Design review of a minibinder against Symbiodinium Klc

The target is the Klc protein of Symbiodinium, or possibly one domain of it, with this sequence: MVQQHGHLHAKTLTLMNHQALAYRDMDKTEDALQLYREVHDGCKQTLGMQHPYTLASISNLANILFEMDRLDEARPLLEEALERQSEMLGSRHLDTLQTAHSLALLLEEQGEFDKAEPLYIRAYEGQKSSLGPKNPTVLQTAVNLAGLKQAP

The starting design is a helical minibinder of 65 residues: DDLSFIELLRDAKEFAESFAEYRRSAGSPGGFFSSSFDERLYRRLSKFSPEFIQELIDFYERRLQ

Co-folded model of the target and the binder:
Amino acid sequence: MVQQHGHLHAKTLTLMNHQALAYRDMDKTEDALQLYREVHDGCKQTLGMQHPYTLASISNLANILFEMDRLDEARPLLEEALERQSEMLGSRHLDTLQTAHSLALLLEEQGEFDKAEPLYIRAYEGQKSSLGPKNPTVLQTAVNLAGLKQAP
Amino acid sequence: DDLSFIELLRDAKEFAESFAEYRRSAGSPGGFFSSSFDERLYRRLSKFSPEFIQELIDFYERRLQ
């Protein structure tokens, strides 16, 4: 009989992810980080490394590290998430495009504008095609891309 | 090209206008801004205002003529 606690139940992982979002909204970023790590570890153990939830957990972990300004830790996770999501979900899947957008933001923060621009373009065009031109996600990516292209 | 950049600028302006209106309707300073991603976006919008974006649109539209 497999131990119930050796593989966290999917419902429990979902609740923990919601709790991490709540901590993030409360600006309790260290608590959010701890929960996101537990969700990531649980998803790996329960669902495996290629499952979409496991891939999303990498992005969530990377994004909270980015929010905490821990760019050197966040970058390799975003690069991994983008690569794996592109392979498993497709290059135009919305989760893949959101990760591309997050990586572009991080690269821009690090001053790597030449690397950031194609990722912003990929996200903008893919999101616009899938969600429509008026969708708030598309418009947010547009302002970030336009801002990058206008910067000296 | 200039035409595609004008289209991008129009989308960017729409976001900037919608975000400003959302904050006014929420009725409190800071609004619903709860993360450093949102803070970074906020800083961008303070420099990349709807008025400034419109000036850019006007500039590039004149180049097309």

The site is mostly helical. The binder's first helix lies along a largely nonpolar surface that includes target Y124, L139, A142, V143, L145 and A146, bordered by lysines. Its second helix faces target F66 and the acidic E67, E108 and E109.

All structures here are predicted, and binding outcomes are computed from them, not measured. Each candidate is made from and compared with the parent sequence, the best design at that point. Substitutions are always in the binder.

Against the parent sequence, D11Q+F37R loses heavily on predicted affinity. In the parent, D11 on the first helix hydrogen bonds to target Y124 and pairs with K128, while F37 on the second rests against target F66. The candidate cannot be placed reliably on the target. Removing the aspartate's charge or bringing arginine up to an aromatic ring could each be responsible.

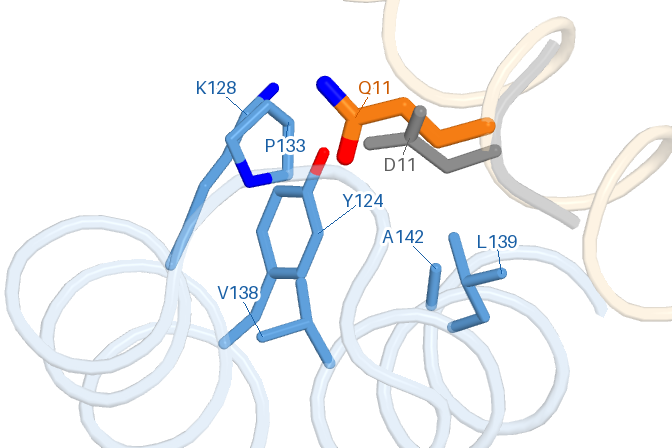
D11Q overlaid on the parent's pose, with the old side chain gray, the new one orange and target residues, including Y124, K128 and L139, blue. Dashes in these pictures mark polar contacts in a single prediction; the description keeps to bonds found in a majority of the models.

The modelled interaction suffers badly with A12V+L56V. Binder A12 sits against target V143, and L56 on the third helix meets target Q150. No dependable complex emerges. Valine may be too bulky at position 12 or too short at 56, and it favors helices less than either original residue.

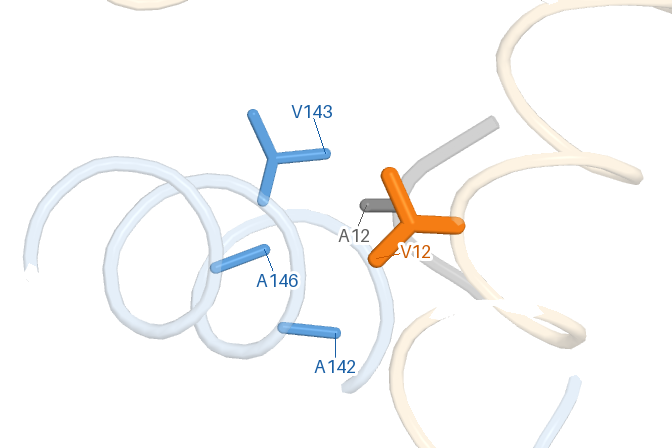
A12V beside target A142, V143 and A146.

With F5H+F48L, predicted affinity falls below the parent's. The binder's loop residue F48 covers target V143, A146, G147 and Q150, whereas leucine only grazes V143, and H5 gives up the contact with target K149. The binder shifts, and its S36 and R40 lose target E67 and F66 respectively. The broad ring at 48 may help set the binder's position.

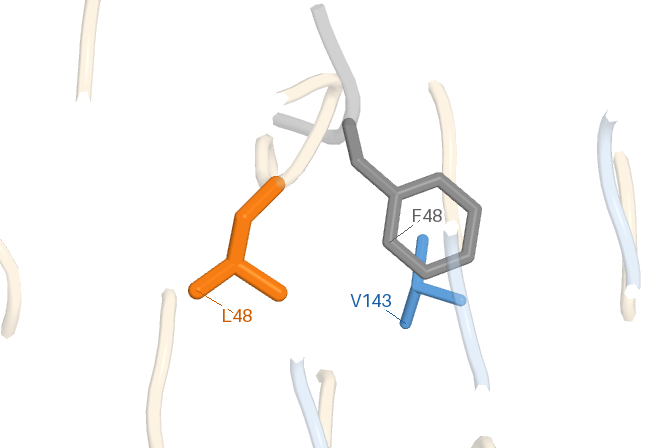
F48L near target V143, with the parent overlaid on the candidate's pose.

S36R+R44T seems to hurt predicted binding severely. Binder S36 hydrogen bonds to the backbone of target E67, and binder R44 forms a salt bridge with target E108 and a hydrogen bond with N144. The candidate's placement is uncertain, but a short, neutral threonine is unlikely to replace what the arginine does.

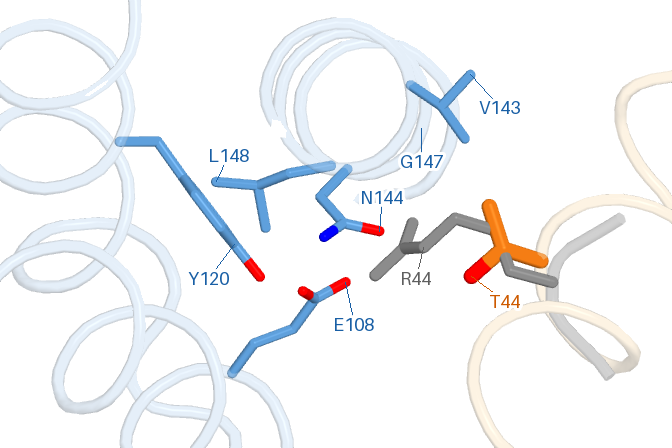
R44T among target E108, V143, N144 and G147.

L8W+S36R loses to the parent sequence by a wide margin in computed affinity. Binder L8 nestles among target Y124, A142, L145 and A146, where tryptophan may not fit. There is no trustworthy arrangement to inspect, and S36R, shared with the previous candidate, could also be the cause.

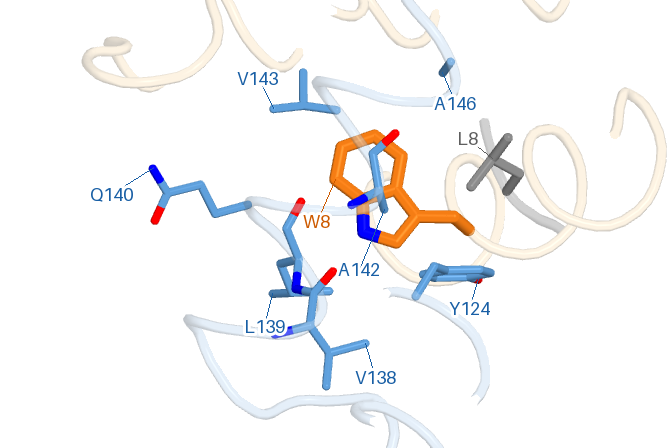
L8W overlaid on the parent's pose, near target Y124, A142 and A146.

The predicted interaction benefits from S36F+D38M, which becomes the parent sequence. F36 trades the serine's hydrogen bond for packing against target F66 and E67. Binder R44 gains contact with target V143, while binder R40 leaves target F66. Position 38 has no stable partner before or after, so burying the new ring is the likelier explanation, though it is not tested alone.

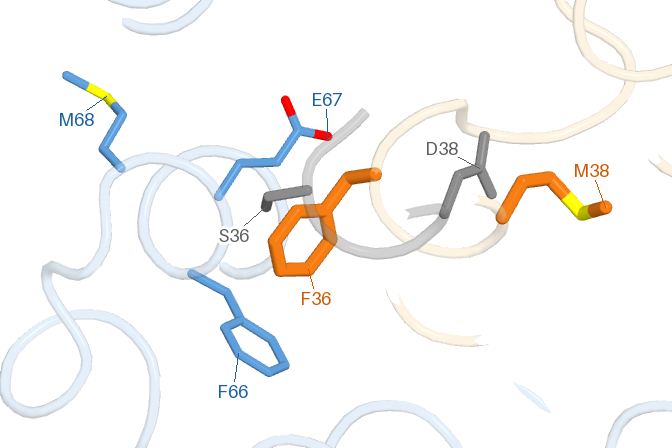
S36F and D38M with target F66, E67 and M68.

With R40K+R44A, expected affinity drops sharply. In this parent, R40 forms salt bridges with target E108 and E109 and hydrogen bonds to the backbone of L105, while binder R44 engages target E108 and N144. The candidate has no well-defined position. Lysine keeps the charge with less hydrogen-bonding capacity and alanine offers neither, probably leaving the acidic patch poorly matched.

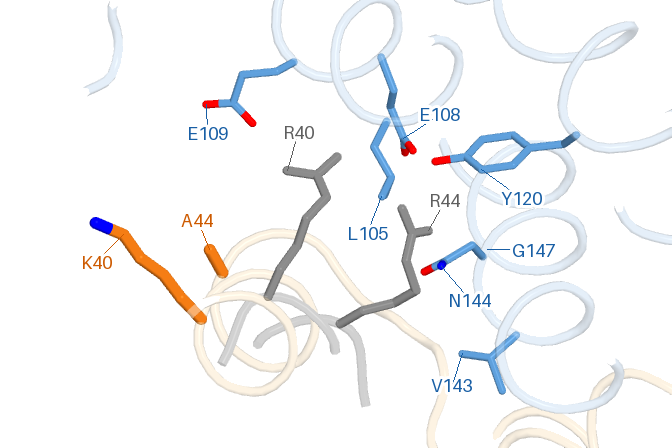
R40K and R44A overlaid on the parent's pose, near target L105, E108, E109 and N144.

L8I+F36S appears to weaken modelled binding. I8 keeps the leucine's target neighbors, but the restored serine only brushes target E67 and does not reach F66. Binder F37 picks up target F66, and binder F5 picks up target A146, without making up the difference. This fits a useful ring at 36, although isoleucine's shape may also carry a cost.

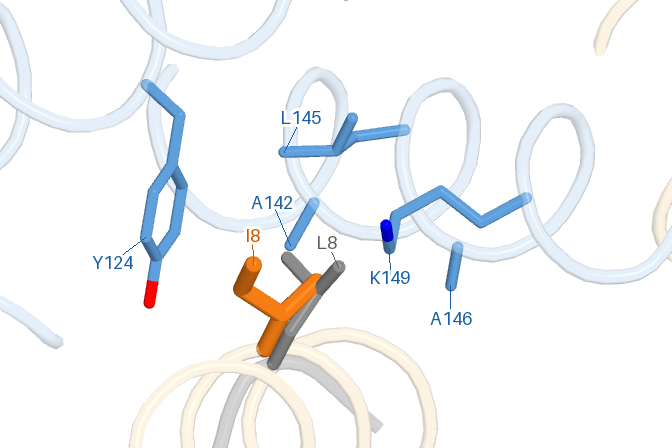
L8I among target Y124, A142, L145 and A146.

Against the parent sequence, L8F+F48Q loses substantially on predicted affinity. It enlarges the side chain facing target Y124 and A142 and puts a polar amide in place of the ring over target A146 and G147. No reliable complex is predicted, and crowding and lost nonpolar cover are both plausible reasons.

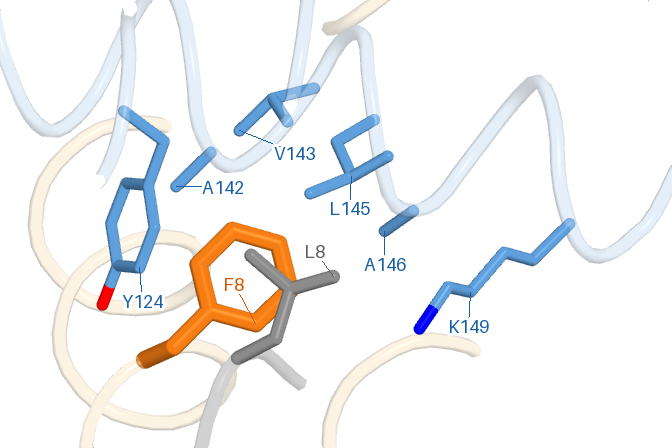
L8F beside target Y124, A142, L145 and A146.

The computed interaction suffers greatly with E14S+L45E. Binder E14 pairs with target K134 and leans on L139, while L45 on the second helix touches target V143. The candidate finds no convincing fit. Serine presumably forfeits the salt bridge, and glutamate at 45 would press a charge against a nonpolar side chain.

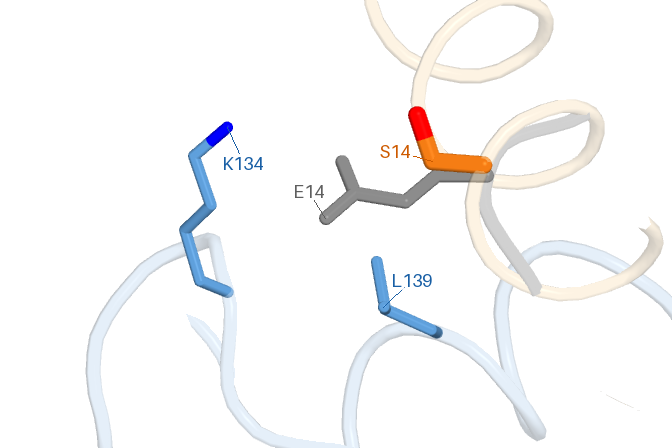
E14S overlaid on the parent's pose, with target K134 and L139.

For E14M+F15Y, predicted affinity decreases. The binder sits differently, and M14 makes no lasting contact in place of the salt bridge to target K134. Binder F15 lies on target L139, Q140 and V143, whereas Y15 meets P136 and L139. Either the missing charge or the added hydroxyl could drive the rearrangement.

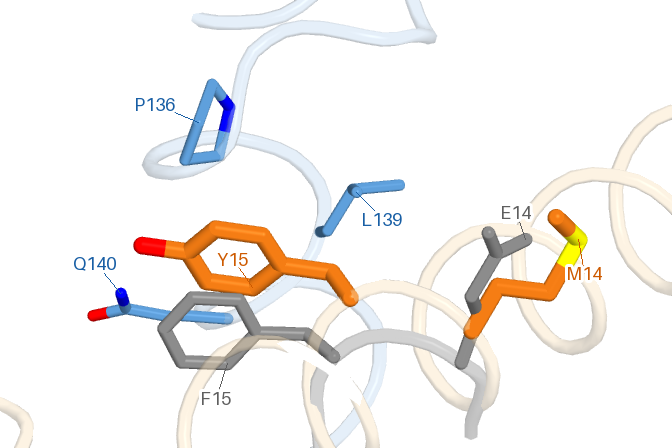
E14M and F15Y with target P136, L139 and Q140, the parent overlaid on the candidate's pose.

G31S+L41A seems to help predicted binding, and both substitutions are carried forward. Loop position 31 has no consistent target contact as glycine or serine, and alanine at 41 on the second helix keeps only a trace of the leucine's contact with target Q140. The contacts do not explain the gain.

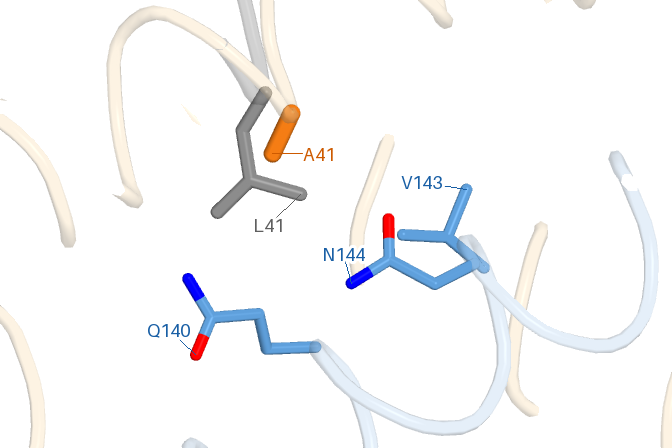
L41A near target Q140, V143 and N144.

F5Q+F32L wins on predicted affinity and becomes the parent sequence. Q5 merely skims target K149 and Q150, where the phenylalanine rests, and L32 preserves the loop's contact with target P136. Binder L8 now reaches target K149, while binder D11 loses its salt bridge to target K128. Glutamine may suit this polar edge better, but the cause is unclear.

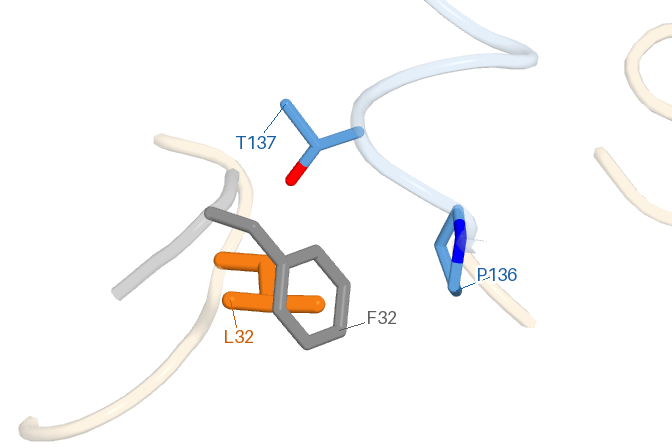
F32L beside target P136 and T137.

The modelled interaction suffers markedly with F15L+F36S. L15 still touches target L139, Q140 and V143, but S36 lets go of target F66 and E67. Binder Y22 and L32 also lose target P136, though other contacts form. This repeat of F36S again suggests that the ring matters, and leucine may fill the space at 15 less fully.

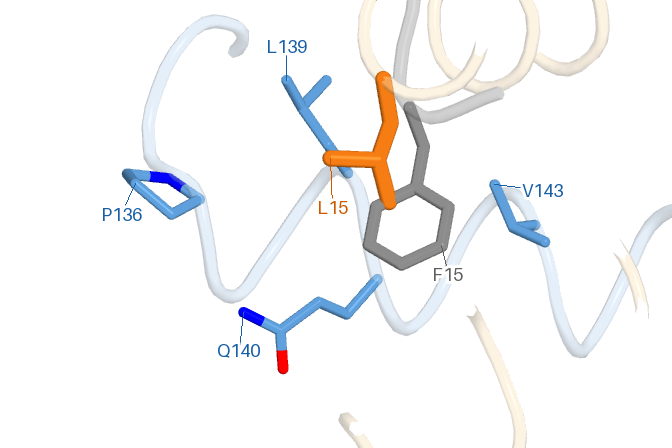
F15L among target P136, L139, Q140 and V143.

With L8I+F37R, computed affinity is far below the parent's. Binder F37 here lies against target L105. Arginine keeps that contact and adds hydrogen bonds to target Q98, S102 and, through the backbone, N144. However, I8 loses target A142 and K149, binder Y22 and L32 leave target P136, and binder F48 leaves target V143. The new polar contacts apparently do not repay the lost packing.

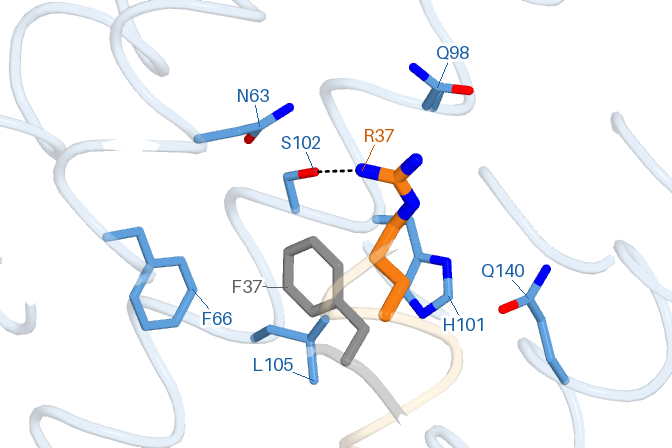
F37R near target Q98, H101, S102 and L105.

L8Y+S35D looks very damaging to predicted binding. Tyrosine brings bulk and a hydroxyl to the leucine's place among target Y124, A142 and L145. Binder S35 lightly touches target D25, so an aspartate there could be repelled. The complex is too uncertain to distinguish these explanations.

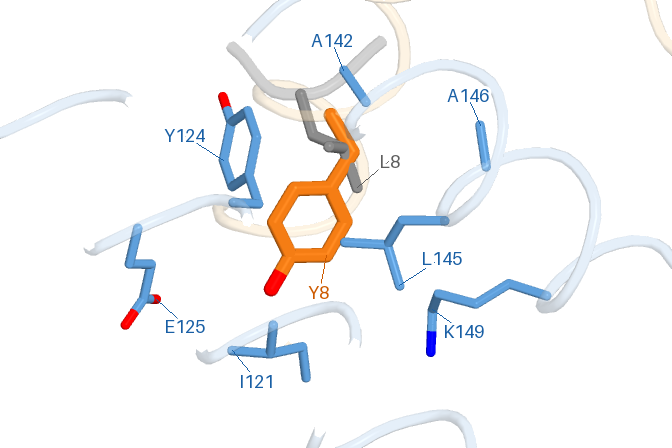
L8Y among target Y124, A142, L145, A146 and K149.

Against the parent sequence, E14W+L32A loses on expected affinity. W14 lies against target K134 and L139 but cannot form the salt bridge, and A32 falls short of target P136. Either loss could matter, and the return of binder D11's pairing with target K128 does not compensate.

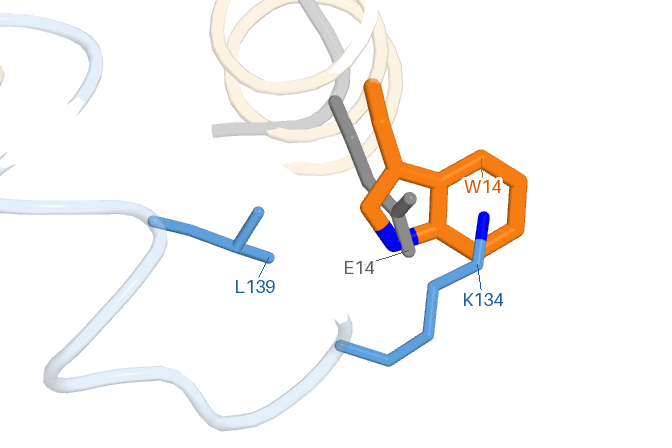
E14W beside target K134 and L139.

The predicted interaction suffers heavily with F36Y+R44Q. Y36 keeps target F66 but loses E67. Q44 is only in glancing contact with target E108, V143, N144 and G147, without the arginine's salt bridge or hydrogen bond. Losing the arginine is the likelier cause, in line with the other candidates that replace it.

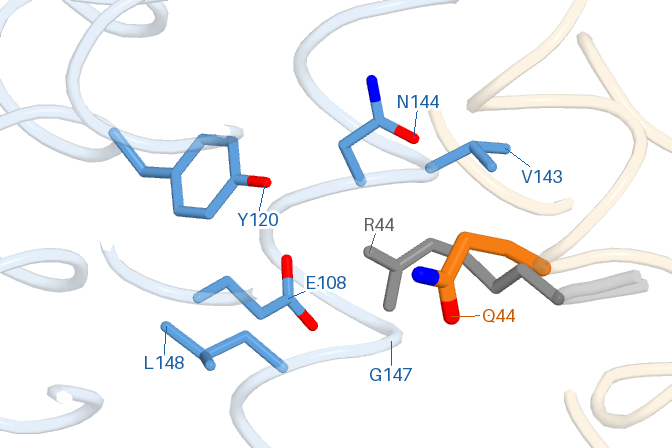
R44Q among target E108, V143, N144 and G147.

The best design is F5Q+G31S+F32L+S36F+D38M+L41A, predicted to bind far better than the start, with a confidently modelled interface: DDLSQIELLRDAKEFAESFAEYRRSAGSPGSLFSSFFMERAYRRLSKFSPEFIQELIDFYERRLQ

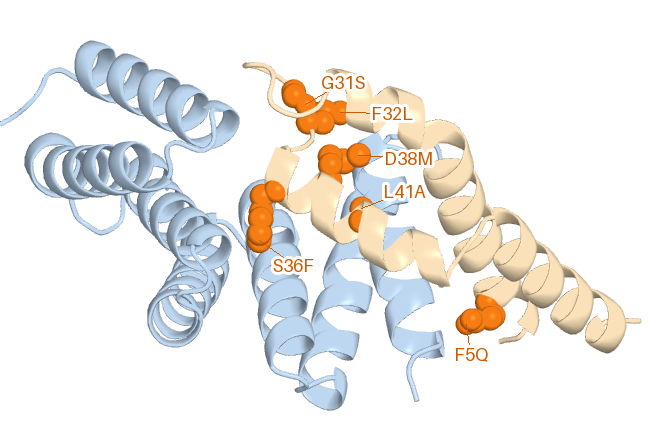
The final complex, with the target pale blue, the binder pale orange and the substituted side chains as orange spheres.

The predictions favor a binder that covers the target's nonpolar surface with closely sized side chains: leucine at 8, alanine at 12 and phenylalanine at 15 and 48. They also favor phenylalanine at 36 against target F66 and at 37 against target L105, and a loop residue at 32 large enough to reach target P136. Around this packing they favor binder R40 and R44 facing target E109 and E108, binder E14 facing target K134, and binder D11 hydrogen bonding to target Y124. The D11 salt bridge to target K128 appears dispensable, as do large nonpolar side chains at binder positions 5 and 41.

Because substitutions come in pairs, each single-position preference is an inference. With that limit, the predictions argue against aromatic residues or isoleucine at binder position 8, replacing R44 or neutralizing E14, and putting smaller side chains at 15, 36 or 48. They also argue against placing charges at 36, 37 or 45, even where new hydrogen bonds result.